# Nanobody variants against a VRR-NUC domain-containing protein

The nanobody covers a largely nonpolar surface of its target, a VRR-NUC domain-containing protein, where a helix, neighboring strands and several loops come together. All structures are predicted, and each outcome comes from comparing computed interfaces, with nothing measured in the laboratory.

Target sequence: MTAEMDIQNSIRLELSRHGHYVFRANVGKVKLPNGRIFDTGLPKGFPDLFGFRGTDGKMFFIEVKNEIGKLRQEQKNFQQAMQITPAICGVARSAAEAVRIVEEG

Starting nanobody: QWQLVESGGGLVQAGGSLRLSCTASGFTGSIILMGWYRQTAGNEREWVAFILFIDLTDYADSVKGRFTISRDNAKNTVYLQMNSLKPEDTAVYYCAAIAMPASSSPNPRSIYWGQGTPVTVSS

Predicted starting complex, target first:
Amino acid sequence: MTAEMDIQNSIRLELSRHGHYVFRANVGKVKLPNGRIFDTGLPKGFPDLFGFRGTDGKMFFIEVKNEIGKLRQEQKNFQQAMQITPAICGVARSAAEAVRIVEEG
Amino acid sequence: QWQLVESGGGLVQAGGSLRLSCTASGFTGSIILMGWYRQTAGNEREWVAFILFIDLTDYADSVKGRFTISRDNAKNTVYLQMNSLKPEDTAVYYCAAIAMPASSSPNPRSIYWGQGTPVTVSS
């Protein structure tokens, strides 16, 4: 069983290699693409990774799980609420899956 | 009670501009994004733009370069600046908000809609 942090790091690297802009959703400060520093107060259920697809700038949000990990209810609620938007939302358990979600969304 | 109130709609000639406002009242907790949708008679609501709580924005292809969404956190207000308006932009414009409740209950109310503000763009 691969630790979720290792999977998350692999996803970040592979999405970046494919030309996408990806950020961790961390407690604390986040440097945005426009250079601005933002202090996060992220709600429960906000996904682990978010960013922009490199080809057209479409936003994406990726929840990362290991092979057996299950979404918490707050994470399911985020996915459902975002369905009214065109943003790409998904759950990825590998870098290949994350790339597929972002590029096919 | 959560309430979204839109304003700024009206009649404008093609090539003109309008600025829509949406003010949220009764707002507490974590709004993830606010956005604008539009609807013509007999059609489904069409997404126009959204702005995330971290001020990142996205736009429908049909309005990119002409519309700008922005936020004034001090007034709990989101704006849609609509420039270079075309007759095909004629619609009722609705403000929407997605809020993440503290509750872990299934299917909580997380999507809120305004009542709409009509925009007519004449030829």

Residues are numbered sequentially along each chain, without an antibody numbering scheme. Each trial changes the parent, the best nanobody up to that point, and is compared with it.

1. CDR2 receives phenylalanine in place of Ile54 and methionine in place of Leu56. In the parent, Ile54 rests on target Phe50, and Leu56 on target Phe52 and Met59. The pair is predicted to impair binding. The variant has no reliable pose, so its contacts are unknown; both new side chains are nonpolar, which suggests a problem of size or shape.

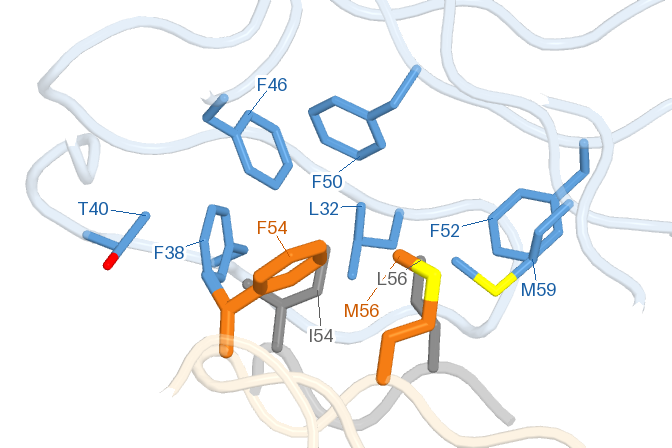
Phe54 and Met56 (orange) replace the old side chains (gray) near target Phe50, Phe52 and Met59 (blue). Here and below, any dashes link polar atoms that lie close in one sampled model; the discussion ignores those that don't recur across predictions.

2. Arginine goes in place of Ser30, a CDR1 residue lying against target Pro43, and glycine in place of Asp58, a CDR2 residue with no steady contact. The calculation strongly disfavors the combination and cannot place the variant with confidence. A long, charged side chain may fit badly beside the proline, but the two effects cannot be separated.

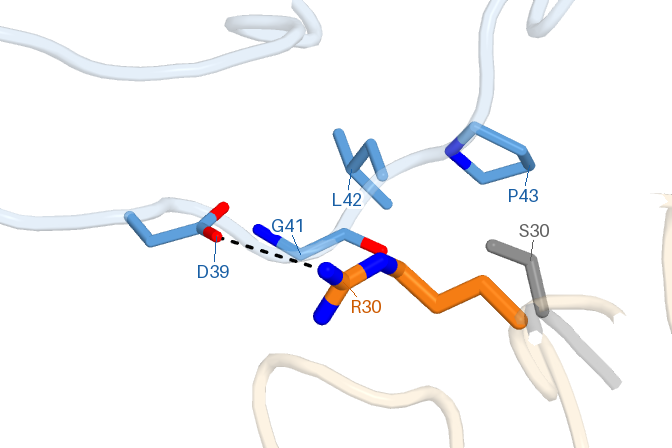
Arginine in place of Ser30, with target Asp39, Leu42 and Pro43.

3. This trial puts tryptophan in place of Ser30, next to target Pro43, and methionine in place of Pro106, which has no lasting contact from CDR3. The result is a far poorer predicted binder with an uncertain pose. The indole may crowd the target loop, or losing proline may loosen CDR3.

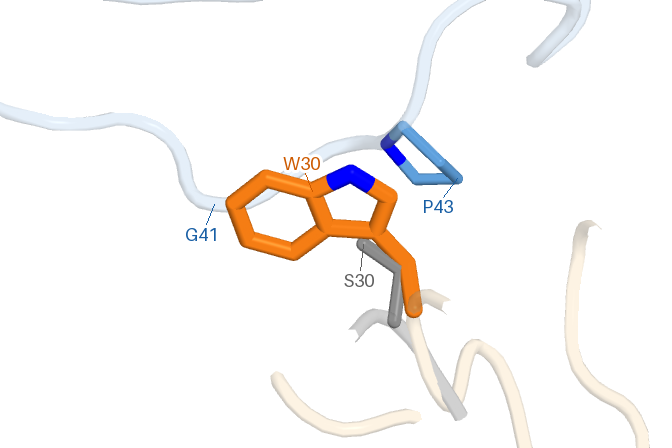
Tryptophan in place of Ser30, with target Gly41 and Pro43.

4. Aspartate in place of Leu33 (CDR1) accompanies phenylalanine in place of Met100 (CDR3). The leucine touches target Thr85, and the methionine target Pro43 and Phe78. The modelled interaction gets much weaker, and no dependable arrangement emerges. Burying a carboxylate would be costly, although the rigid ring could also be responsible.

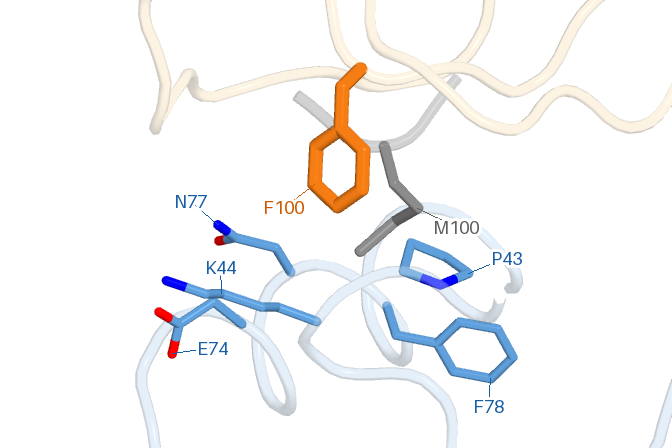
Phenylalanine in place of Met100, laid onto the parent's pose near target Pro43 and Phe78.

5. The only change is tyrosine in place of Phe53, whose ring extends from CDR2 to target Leu42 and Phe46. It is expected to hurt greatly. No trustworthy contacts are available, but since tyrosine adds just a hydroxyl, this nonpolar site probably lacks the room or a hydrogen-bond partner for it.

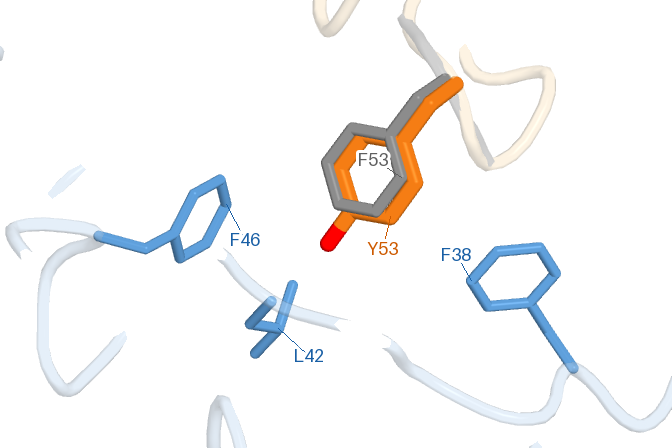
Tyrosine in place of Phe53, laid onto the parent's pose near target Phe38, Leu42 and Phe46.

6. Asparagine goes in place of Ile54, which meets target Phe50, and phenylalanine again in place of Met100, which meets target Pro43 and Phe78. Predicted binding is severely impaired, and the pose is unresolved. Phe100 is shared with trial 4 but is isolated in neither, and a polar amide facing an aromatic patch is an equally plausible cause.

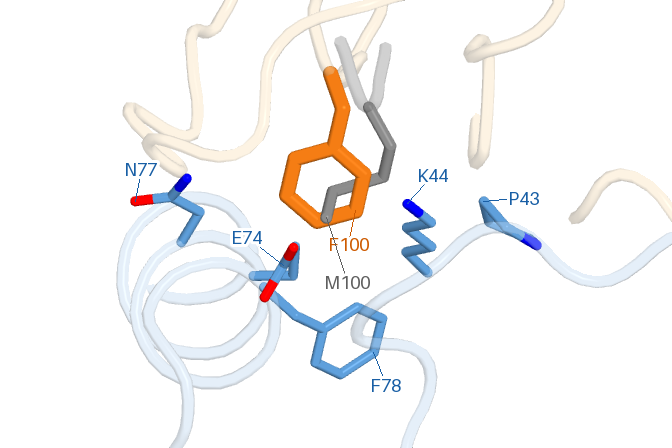
Phenylalanine in place of Met100, overlaid on the parent's pose with target Pro43, Asn77 and Phe78.

7. CDR3 takes tyrosine in place of Ser110, which only grazes Ala81 on the target helix. The change is predicted to improve binding and is carried forward. Tyr110 lies against target Asn77 and hydrogen-bonds to it. Elsewhere, nanobody Leu52 gains contact with target Phe50, while nanobody Ile32 leaves target Pro43. The larger side chain probably spans a gap that serine leaves open.

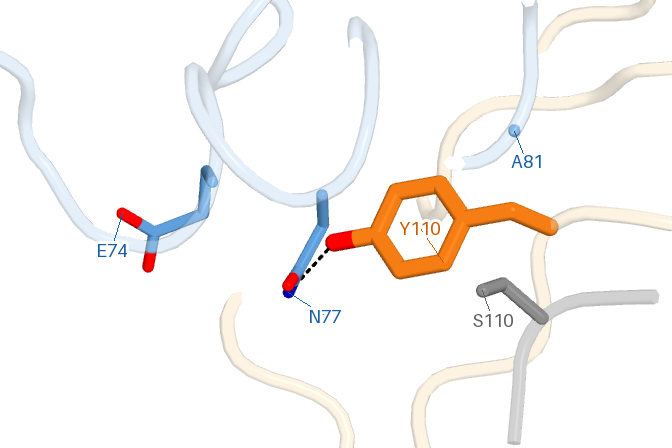
Tyrosine in place of Ser110, with target Glu74, Asn77 and Ala81.

8. Alanine in place of nanobody Phe50 (CDR2) is combined with arginine in place of Ser104 (CDR3). The phenylalanine covers target Met59, Thr85 and Pro86, whereas the serine has no regular partner. This variant is a much poorer predicted binder and cannot be positioned reliably. Losing the ring's broad contact is the simplest explanation, though the added charge may contribute.

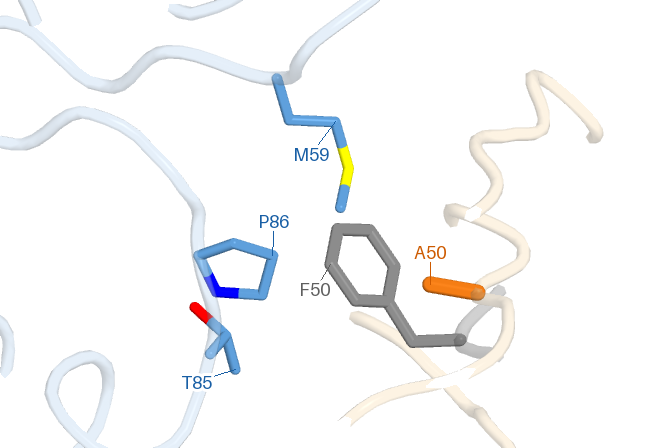
Alanine in place of nanobody Phe50, with target Met59, Thr85 and Pro86.

9. Proline is tried in place of Tyr110, the residue resting on and hydrogen-bonded to target Asn77. The change is heavily disfavored by the calculation, which yields no credible pose. Proline has neither the reach nor the hydroxyl of tyrosine, and it may also distort the CDR3 backbone.

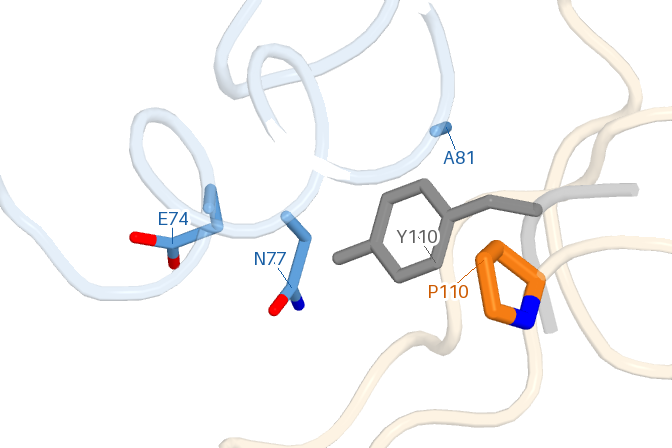
Proline in place of Tyr110, with target Glu74, Asn77 and Ala81.

10. Glycine goes in place of Pro108, a CDR3 residue without a consistent target contact. The modelled interaction gets stronger, and this variant becomes the parent. Gly108 merely brushes target Asn77, too little to explain the gain. A more flexible backbone may let the loop settle against the helix.

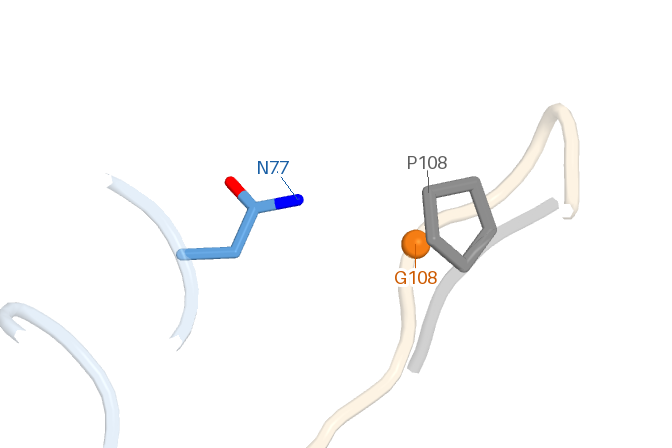
Glycine in place of Pro108 near target Asn77, with the earlier nanobody laid onto the new pose.

11. CDR1 receives threonine in place of Leu33, which in this parent lightly touches target Met82 and Thr85. The change is expected to hurt badly, and the variant's placement is uncertain. Such marginal contacts do not account for so large an effect; leucine may instead support the neighboring binding loops in a way that a shorter, polar residue cannot.

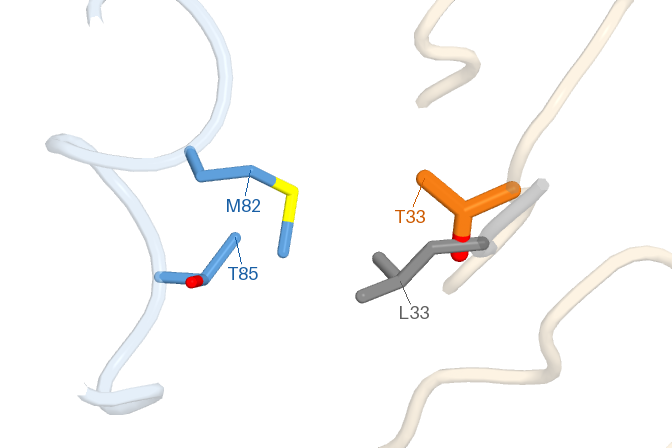
Threonine in place of Leu33, with target Met82 and Thr85.

12. Arginine goes in place of Tyr110, which now lies across target Asn77, Phe78 and Ala81. The modelled interaction becomes far weaker, with no reliable structure to inspect. Alongside the serine and proline results, this suggests that length is insufficient and that the helix suits a broad, uncharged ring.

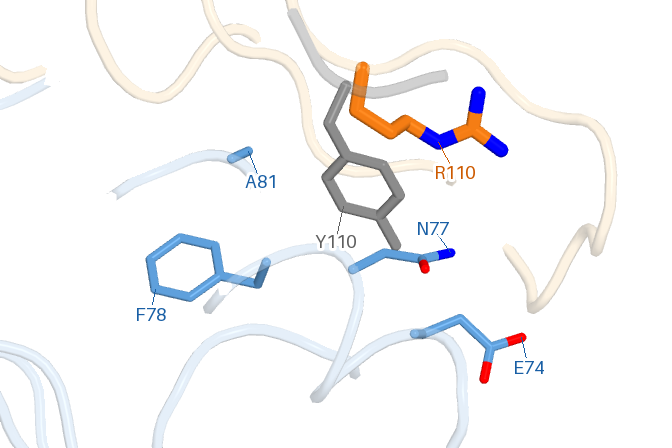
Arginine in place of Tyr110, laid onto the parent's pose near target Glu74, Asn77, Phe78 and Ala81.

13. Phenylalanine in place of Leu56 is paired with lysine in place of Gly108. The leucine contacts target Met59, and the glycine skims target Asn77. Together they are disfavored by the calculation. Phe56 reaches target Phe23, Phe50 and Phe52 but gives up Met59, and Lys108 finds no steady partner. The ring may fit less well despite its aromatic neighbors, or lysine may remove useful flexibility.

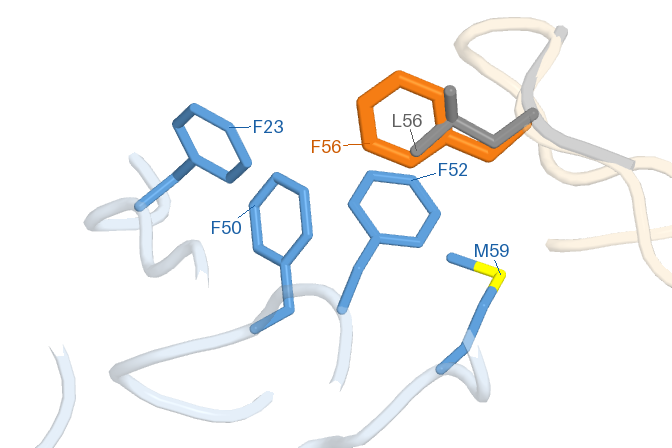
Phenylalanine in place of Leu56, with target Phe23, Phe50, Phe52 and Met59.

14. The changes are leucine in place of Ile32 (CDR1), which touches target Phe46 and Phe78, and methionine in place of Phe53, which touches target Leu42 and Phe46. They are predicted to impair binding greatly and leave the pose undetermined. Both preserve nonpolar character, so side-chain shape around target Phe46 probably matters at one or both positions.

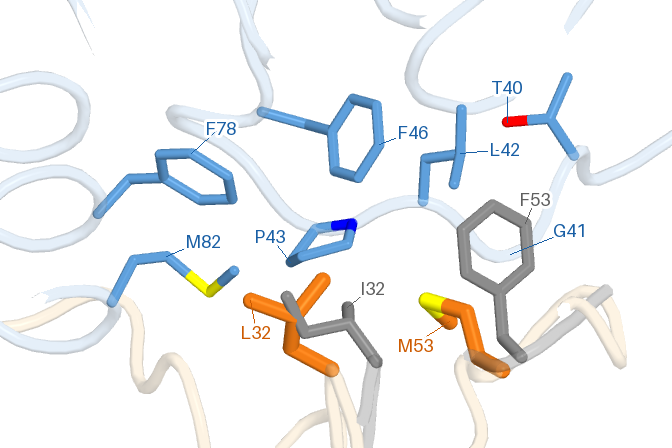
Leucine in place of Ile32 and methionine in place of Phe53, with target Leu42, Phe46 and Phe78.

15. CDR2 takes tyrosine in place of Phe50 and glycine in place of Asp58. The ring sits on target Met59, Thr85 and Pro86, while the aspartate just reaches target Gly57 and Lys58. The pair is expected to help, and both changes enter the parent. Tyr50 keeps the same partners and Gly58 has no steady ones, so contacts do not explain the gain. That glycine is tolerated here points toward Arg30 as the liability in trial 2, although the backgrounds differ.

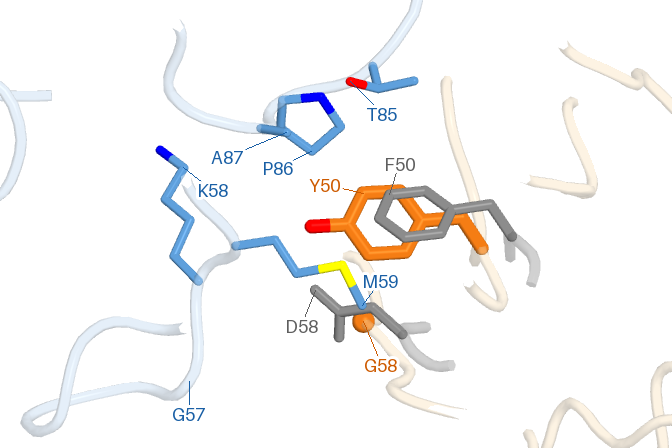
Tyrosine in place of nanobody Phe50 and glycine in place of Asp58, with target Gly57, Lys58, Met59, Thr85 and Pro86.

16. Phenylalanine returns in place of Tyr50, with tryptophan in place of Leu52. The tyrosine contacts target Met59, Thr85 and Pro86, and the leucine target Phe50, Met59 and Phe61. The variant is a better predicted binder, and both changes are kept. Trp52 spans target Met59, Phe61, Met82, Thr85 and Ala87, while nanobody Phe50 retains only Pro86. Nanobody Phe53 trades target Leu42 for Met59 and Phe61 and gains a backbone hydrogen bond with target Arg36. Nanobody Leu33 and Ile54 lose target Thr85 and Phe50, respectively. The indole plausibly fills space between the strands and the helix, but its effect is not isolated.

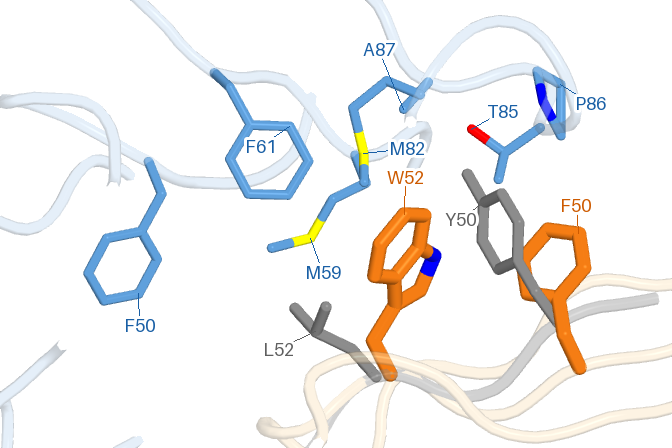
Tryptophan in place of Leu52 and phenylalanine in place of Tyr50, with target Met59, Phe61, Met82, Thr85, Pro86 and Ala87.

The variant from trial 16 is the best overall, with a confidently modelled interface. It differs from the start by Trp52, Gly58, Gly108 and Tyr110 and is a far better predicted binder.

Final nanobody: QWQLVESGGGLVQAGGSLRLSCTASGFTGSIILMGWYRQTAGNEREWVAFIWFIDLTGYADSVKGRFTISRDNAKNTVYLQMNSLKPEDTAVYYCAAIAMPASSSPNGRYIYWGQGTPVTVSS

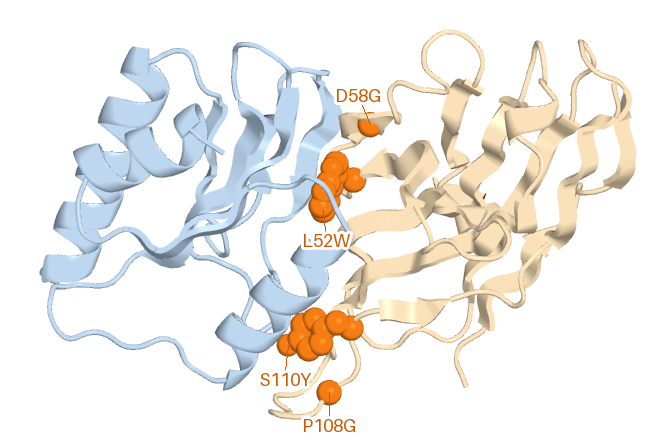
The final complex, with the target pale blue, the nanobody pale orange and side chains that differ from the start as orange spheres.

Against this target, the predictions favor a closely fitted nonpolar surface with polar contacts at its edges. In CDR2, aromatic Phe50, Trp52 and Phe53 and aliphatic Ile54 and Leu56 cover the target strands and adjoining loops, while Asp55 hydrogen-bonds to target Asn34 and forms a salt bridge with target Arg36. Nanobody Ile32 and Met100 supply nonpolar contact with target Phe46 and Phe78. Along the helix, the calculation favors tyrosine at nanobody position 110, with glycine over proline at 108. Nanobody Ile98, Ile111, Tyr37 and Trp113 surround target Ile84, and nanobody Trp47 meets target Pro86, although no trial varies these residues.

The clearest things to avoid in the nanobody, according to the predictions, are tyrosine at 53, threonine at 33, and proline or arginine at 110. Paired changes also argue, less certainly, against large residues at 30, alanine at 50, asparagine at 54, phenylalanine at 54, 56 or 100, and even conservative nonpolar swaps at 32 and 53.